# Reading a minibinder interface on trans-aconitate 2-methyltransferase

The surface that the binder covers on trans-aconitate 2-methyltransferase is built mostly from helices and loops, with a few strand residues, and it mixes nonpolar, polar and charged side chains. The binder is a helical protein of 64 residues.

Target sequence: MSWDPSIYLKFDDKRTRPAAELLGRIQTDNPGEVVDLGCGPGNSTALLAARWPHAKITGVDSSQEMLDKAASTDLPATWTLADIATWRAAVPADVLFTNAALQWLGSHQSLFPSLMGEVAPGGILAIQMPRNFDAPSHTLLREAVEETNNSVLISLLRENPVADPDVYHRLLTPHASSIDIWETTYLQVLSGDDAVLAWTSGTALVPFTSALAGTERDRFVNSYRHKLAAAYPQEADGSTLFSFKRIFIVAQKH

Starting binder: MSWYEELTKGKTPEEKKIVKDVLVEMSKYFYSDELLTEEETKDIVKKYEKKAEKRLKEFKKKKK

Modelled complex:
């Protein structure tokens, strides 16, 4: 074995830590049916399988490419292609787990109650989503986009897809015997020059740089770089501090 | 040249709208500032580039 993926040590994949922390808050010893909704390539599914080795685990994702990667693992799980916005459980889930998936979907007002309908009585709905959309990395991106007056770029802007915690409490209360909602702010210590730009270049920035080329792209990226440098100044040791907030929800169905 | 610029070069406003709509669909994968691997990012971008090419081809086939 050439690596040791401890949840508290040296994760190169920052997506795994929030999944492990969500999983650690679920108080269920022996679930029969466990669903990983929006499972991607199976990283969080592996955590579920390790915790509940006797559970029937189903990974659901809308991307066949991701499920092909998941199927190449040796995990004891069933992989199901479905639109996670309209997915229905074949058997009510004792644990319905969804990590970093629902923020990509709209209509949380109907989606969250619908997901509780797929949970077995006494079962658990567990959700984690990034909630970093009001951070300078996002607000300055919107500002830089608006300054271009480029209608294609402006059409790529989207309102914050994740609501405040009190909204989710109200949506789930009719269906839940208990609800625990919390937020964690992870302080990312990034290396290299223009570190927040580098971070967003593989994430939020991609649609915009996919739409631009040449001098227009350079002007846009340089404008955004300048705004980021002011909001996220490099520390004396060369690092850049980048806070990243996530929302966590664990609800037990009646 | 970006794939948006490549696919819209010399196209009608209707064809440009088709490509833009696919770009908007792709953008939904990047809302969250959630880290993707370089390979995952390339796969998503490639998938949607191919989707835009396919829709342009079907549009031209219908427009006679």
């Amino acid at each position: 074995m050439s690596w040791d993926p401890s949840i508290y040590l040296k994760f190169d994949d920052k997506r795994t830590r929030p999944a492990a922390e969500l999983l650690g808050r679920i108080q269920t010893d022996n679930p029969g049916e466990v669903v990983d909704l929006g499972c991607g390539p199976g990283n969080s599914t592996a955590l579920l399988a390790a915790r509940w080795p006797h559970a029937k685990i189903t990974g659901v994702d809308s991307s066949q490419e991701m499920l092909d990667k998941a199927a190449s693992t040796d995990l004891p799980a069933t992989w199901t292609l479905a639109d996670i916005a309209t997915w229905r459980a074949a058997v009510p889930a004792d644990v319905l787990f969804t990590n970093a998936a629902l923020q990509w979907l709209g209509s949380h007002q109907s989606l969250f109650p619908s997901l509780m309908g797929e949970v077995a009585p006494g079962g658990i709905l567990a959700i984690q989503m990034p909630r970093n959309f009001d951070a300078p990395s996002h607000t300055l991106l919107r500002e830089a986009v608006e300054e271009t007056n480029n209608s294609v770029l402006i059409s790529l802007l989207r309102e914050n897809p994740v609501a405040d915690p009190d909204v989710y409490h109200r949506l789930l209360t009719p269906h839940a015997s208990s609800i625990d909602i919390w937020e964690t702010t992870y302080l990312q210590v990034l290396s290299g020059d223009d570190a927040v730009l580098a971070w967003t270049s593989g994430t939020a920035l991609v649609p915009f740089t996919s739409a631009l080329a040449g001098t227009e792209r350079d002007r846009f990226v340089n404008s955004y770089r300048h705004k980021l440098a002011a909001a996220y100044p490099q520390e004396a040791d060369g690092s850049t501090l980048f806070s990243f907030k996530r929302i966590f929800i664990v609800a037990q169905k009646h | 040249m970006s794939w948006y610029e490549e696919l819209t070069k010399g196209k009608t406003p209707e064809e440009k709208k088709i490509v833009k709509d696919v770009l908007v669909e792709m953008s939904k994968y990047f809302y969250s500032d959630e880290l993707l691997t370089e390979e995952e990012t390339k796969d998503i971008v490639k998938k949607y580039e191919k989707k835009a090419e396919k829709r342009l081809k079907e549009f031209k086939k219908k427009k006679k």

Each round tests a substitution in the current lead, the best design so far. All structures are models, and every outcome is a prediction drawn from them rather than a measurement.

## Round 1: K20R

K20R is predicted to be tolerated, with no real gain. Lys20, in the binder's second helix, rests against target Val152, whereas arginine only grazes Val152 and Ser155. The charge is preserved, and the looser packing seems to cost little. The starting design remains the current lead.

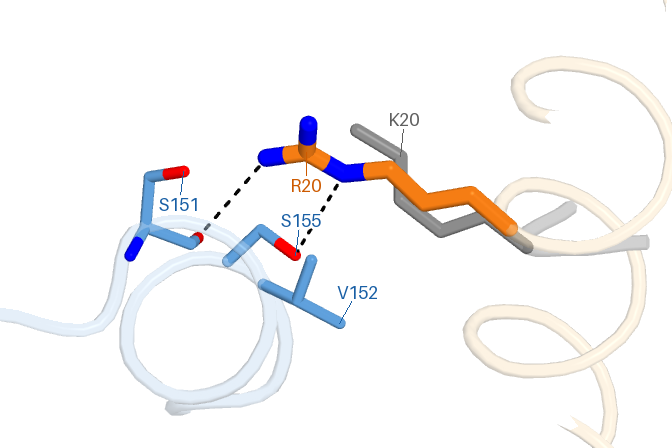
K20R near target Ser151, Val152 and Ser155, with the old side chain gray, the new one orange and target residues blue. These views use one predicted model apiece and draw its polar contacts as dashes; a bond that most other predictions lack is treated as absent in the text.

## Round 2: D43E

With D43E, the modelled interface holds level. Asp43, in the binder's third helix, forms a salt bridge with target Lys69, and the longer glutamate makes the same bridge. Binder Lys28 also gains contact with target Arg158, without evident benefit. Asp43 stays.

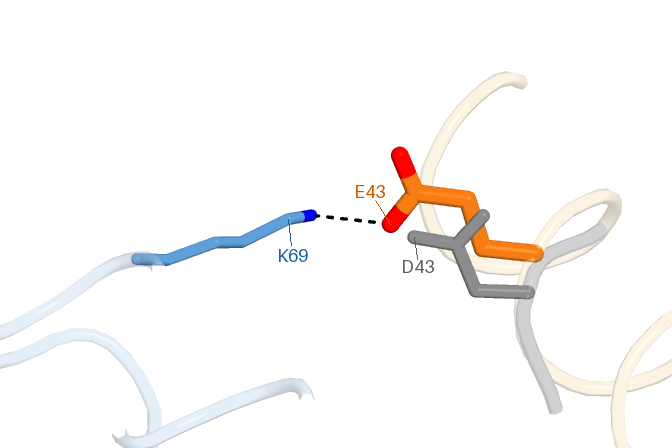
D43E beside target Lys69.

## Round 3: V45I

V45I leaves the modelled interface about as it was. Isoleucine's extra carbon turns a glancing contact from the third helix into packing against target Val206. Meanwhile, binder Ser2, Tyr4 and Glu5 lose contacts with target Ser210, Ala211 and Ala213, respectively, which may cancel the gain. The substitution is not kept.

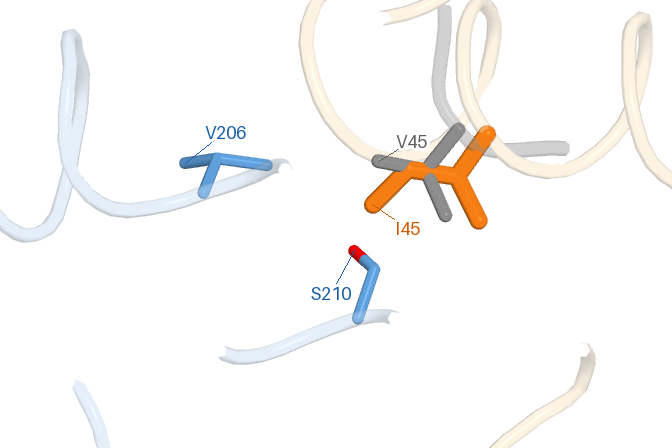
V45I with target Val206 and Ser210.

## Round 4: E5P

The modelled interface improves with E5P. Glu5, in the binder's first helix, touches target Ala213 and hydrogen-bonds to its backbone, but also sits close to the like charge of target Glu216. Proline gives up that bond and lies across Ala211, Leu212 and Ala213. Binder Ser2 shifts its hydrogen bond from the backbone of target Ser210 to that of Leu212, while binder Tyr4 gains a backbone bond with Ser210.

Removing the repulsion and broadening the nonpolar contact probably both help, and proline generally fits well near the start of a helix. This design becomes the current lead.

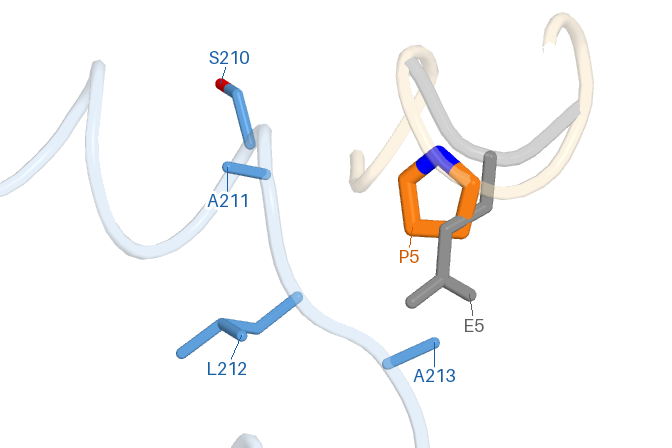
E5P against target Ser210, Ala211, Leu212 and Ala213.

## Round 5: L35P

L35P is predicted to be advantageous. Leu35 lies in the loop between the binder's second and third helices. Although it touches target Trp199 in the starting model, in the current lead it merely brushes Arg15. Proline packs against both and accepts a backbone hydrogen bond from Arg15. A ring resting against the tryptophan may seat this loop better. The current lead now carries E5P+L35P.

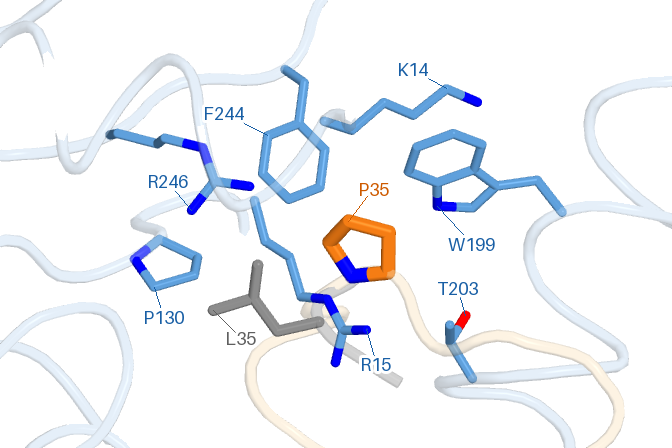
L35P among target residues including Arg15, Trp199 and Thr203.

## Round 6: L36H

L36H makes no appreciable difference to the modelled interface. Leu36, in the same binder loop, has only fleeting contact with target Arg15, Gly202 and Thr203. Histidine hydrogen-bonds to the Gly202 backbone through both its side chain and its main chain, and binder Phe30 gains contact there too. However, binder Thr41 loses its own bond to Gly202, so the change looks like an exchange of partners. Leu36 is retained.

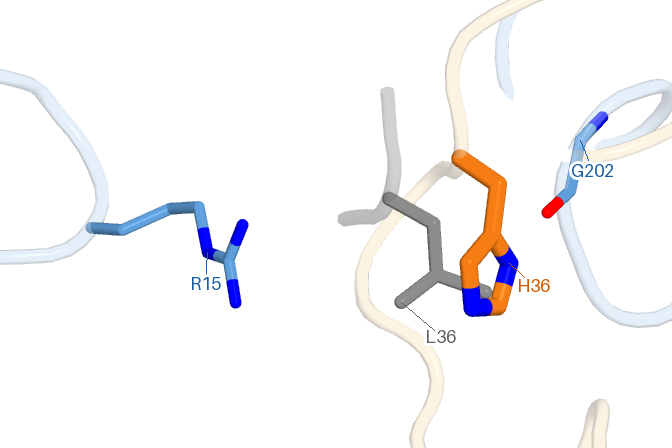
L36H near target Arg15 and Gly202.

## Round 7: E40A

E40A is predicted to be tolerated. Glu40, in the binder's third helix, forms a salt bridge with target Arg15, while alanine makes no lasting contact. Among several shifts elsewhere, binder Glu34 takes up a bridge with Arg15, which may compensate. The current lead is unchanged.

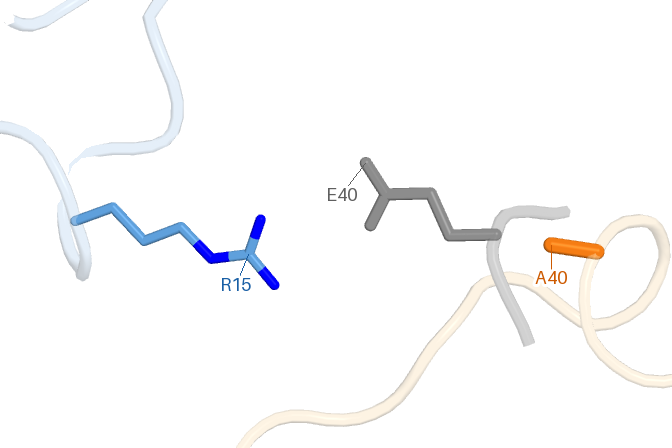
E40A beside target Arg15.

## Round 8: L23G

The modelled interface deteriorates sharply with L23G. Leu23 projects from the binder's second helix onto target Leu156 and Ala211, and glycine hardly reaches even Leu156. The binder's N-terminus also rearranges: Trp3 gains contacts with target Ser210, while Ser2, Tyr4 and Pro5 each lose one in that region.

Removing the side chain probably leaves a gap in a hydrophobic patch, and glycine's flexibility may also weaken the helix. Leu23 stays.

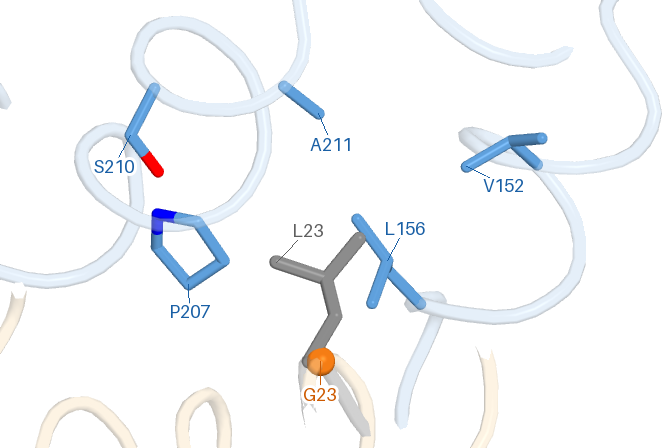
L23G facing target Val152, Leu156, Pro207, Ser210 and Ala211.

## Round 9: V24Q

For V24Q, the prediction is neutral. Val24, in the binder's second helix, skims target Leu156 and Arg158. Glutamine reaches a hydrogen bond with the backbone of Ser155. Such a bond at the rim of an interface often gains little, because water offers similar partners. It is not carried forward.

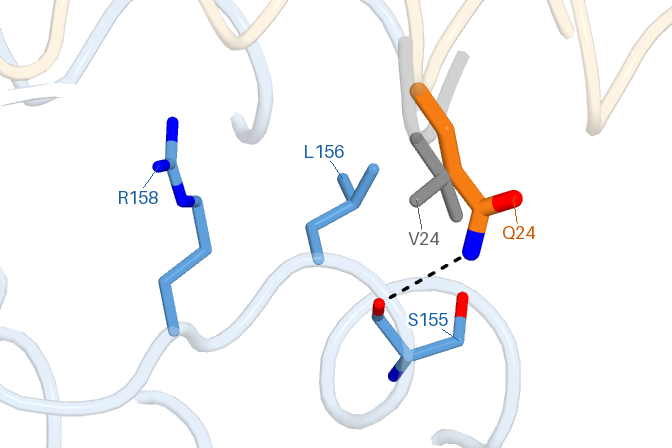
V24Q near target Ser155, Leu156 and Arg158.

## Round 10: E40S

E40S is predicted to be damaging. The binder loses the salt bridge from Glu40 to target Arg15, and serine makes only marginal contact with Met66 and Lys69. Losing that bridge cannot be the whole explanation, since alanine is tolerated. Here no replacement bridge appears, and serine favors helices less than alanine does; either could matter. Glu40 is kept.

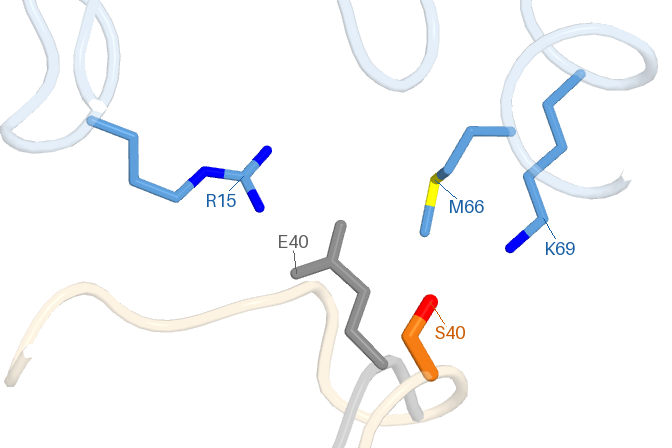
E40S with target Arg15, Met66 and Lys69.

## Round 11: F30V

With F30V, the modelled interface deteriorates. Phe30, at the end of the binder's second helix, spreads over target Thr203, Val206 and Pro207. Valine keeps the latter two contacts but loses Thr203. New contacts from binder Ser2 and Tyr31 do not make up the difference. The site appears to need more coverage than a small branched side chain supplies, and Phe30 remains.

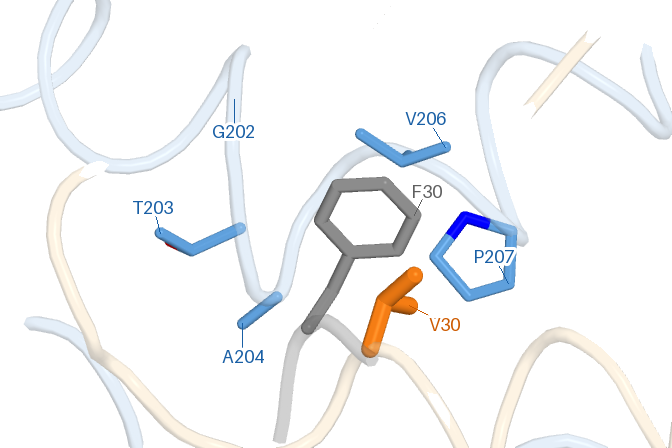
F30V against target Gly202, Thr203, Ala204, Val206 and Pro207.

## Round 12: E34D

E34D is predicted to be tolerated, without advantage. Glu34, in the binder loop, forms a salt bridge with target Arg246 and packs against Arg15, Ala100 and Pro130. The shorter aspartate keeps only the bridge, while neighboring binder residues gain some contacts and lose others. This suggests that the charge matters more than the reach, although no uncharged residue is tested here. The current lead keeps Glu34.

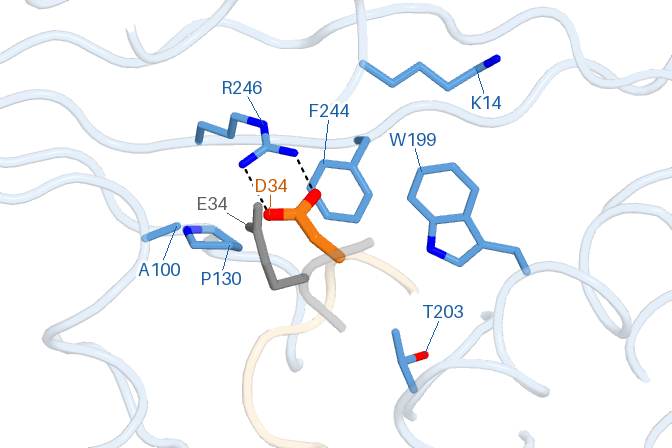
E34D among target residues including Ala100, Pro130 and Arg246.

## Round 13: Y4E

Y4E is predicted to be severely damaging. Tyr4, in the binder's first helix, packs against target Val152 and Ala211 and shares a backbone hydrogen bond with Ser210. Glutamate holds no stable contact with the target, and the more distant binder residues Glu34 and Thr41 also lose contacts. A charged carboxylate is a poor substitute for an aromatic ring on a nonpolar surface, so the likely cause is the loss of an anchor. Tyr4 stays.

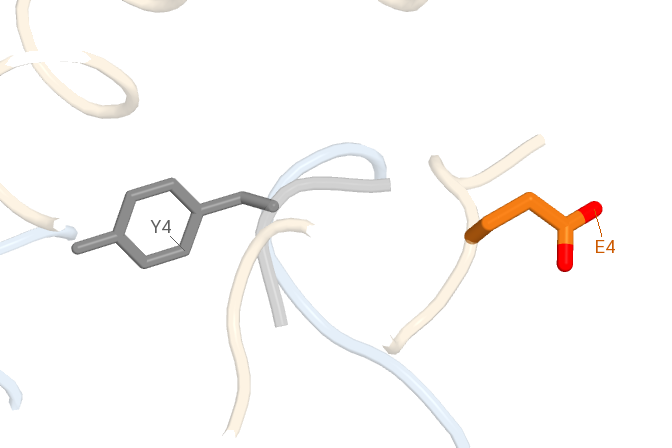
Y4E with the old binder laid onto the new pose, where no target residue is close enough to be drawn.

## Round 14: D43S

The modelled interface is essentially unchanged by D43S. In the current lead, binder Asp43 only brushes target Glu65 and Lys69, no longer forming its earlier salt bridge. Serine just grazes Glu65. With glutamate also tolerated, this position seems peripheral. Asp43 is left in place.

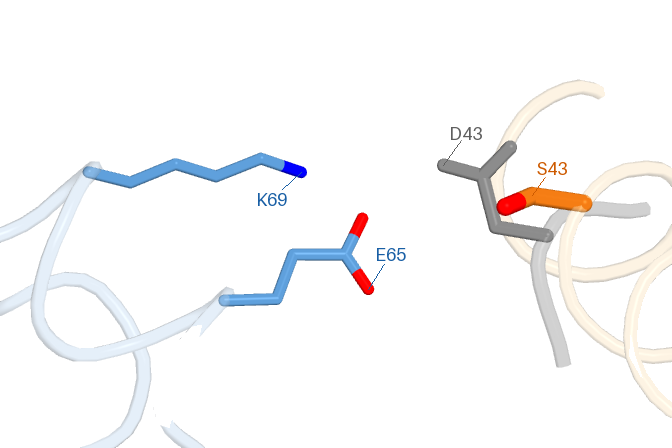
D43S near target Glu65 and Lys69.

## Round 15: E40K

The modelled interface deteriorates under E40K. Binder Lys40 trades the bridge with target Arg15 for one with Asp61 and packs against Met66, while binder Ser2 loses its packing on target Ser210. A new salt bridge is therefore no guarantee of progress. As with serine, nothing takes over the pairing with Arg15, and a positive charge may sit poorly near that arginine. Glu40 is retained.

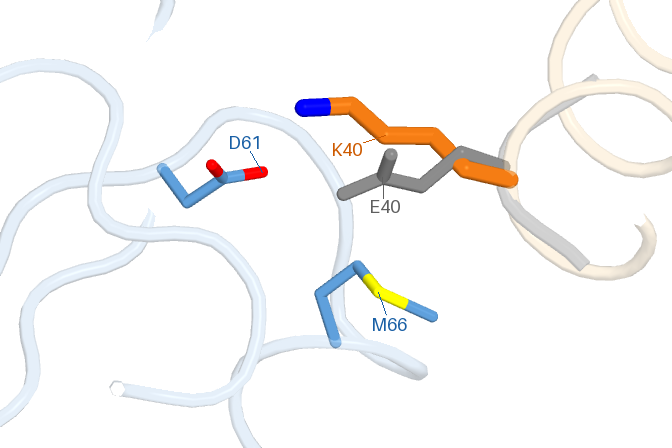
E40K with target Asp61 and Met66, the old binder laid onto the new pose.

## Round 16: P35Y

P35Y is predicted to be tolerated, on a par with proline. Tyrosine in the binder loop gives up the packing and backbone bond with target Arg15, but keeps Trp199 and adds Lys14. Proline's rigidity thus seems dispensable. Both residues set a ring against Trp199, which may be the useful feature. Pro35 remains in the current lead.

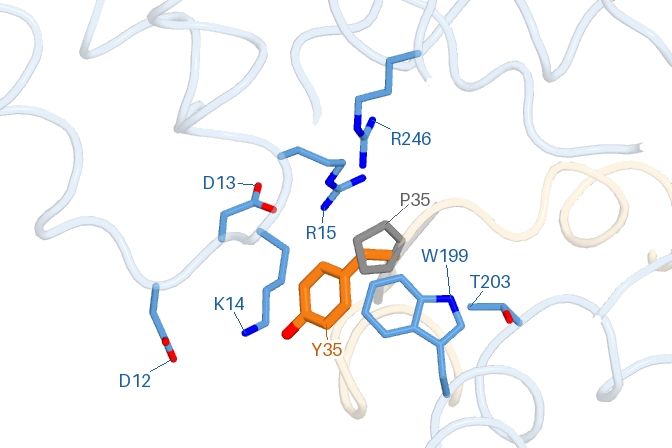
P35Y among target residues including Lys14, Arg15 and Trp199.

## Round 17: S32R

With S32R, the modelled interface improves. Ser32, in the binder loop, touches target Gln103 and hydrogen-bonds to Trp104. Arginine instead packs against Trp104. Its long chain and flat, charged tip generally suit an aromatic ring, which may explain the gain.

The binder also shifts: Ser2, Phe30 and Asp33 gain contacts with target Ser210, Gly202 and Pro130, respectively, while Leu23, Glu34 and Thr41 each lose one. The benefit may therefore not be purely local. This design becomes the current lead.

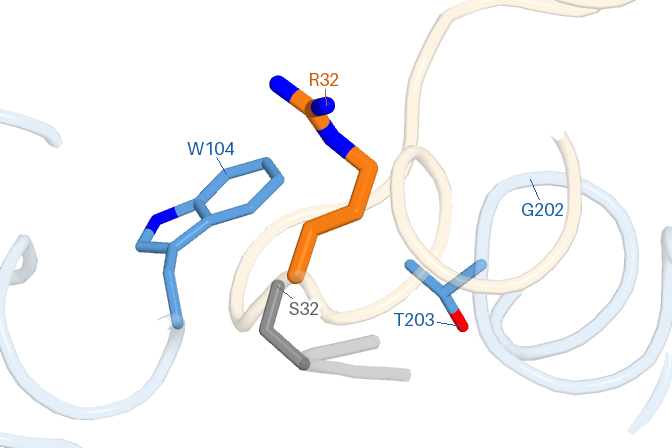
S32R with target Trp104, Gly202 and Thr203, the old binder laid onto the new pose.

## The resulting design

The best design overall carries E5P+L35P+S32R. Its modelled interface is confidently predicted and greatly improved over the start.

Final binder: MSWYPELTKGKTPEEKKIVKDVLVEMSKYFYRDEPLTEEETKDIVKKYEKKAEKRLKEFKKKKK

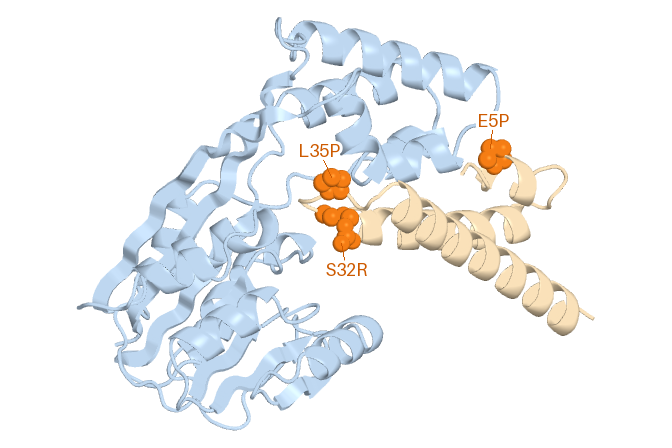
The whole final complex, with the target pale blue, the binder pale orange and the side chains that differ from the start shown as orange spheres.

## What this target wants from a binder

The predictions favor substantial hydrophobic side chains at three binder positions: Tyr4 on target Val152 and Ala211, Leu23 on Leu156, and Phe30 across Gly202, Thr203, Val206 and Pro207. Beside the first of these, they favor proline over glutamate at position 5, against target Ala211 to Ala213.

In the binder loop, the models favor arginine at 32 against target Trp104, and proline or tyrosine at 35 against Trp199. Either acid serves at 34 opposite Arg246, which also pairs with binder Asp33 in the final model. Positions 20, 24, 36, 43 and 45 accept the substitutions tried, but gain nothing from them.

The predictions argue most strongly against glutamate at 4 and glycine at 23. They also disfavor valine at 30, and serine or lysine at 40, where glutamate and alanine fare equally well.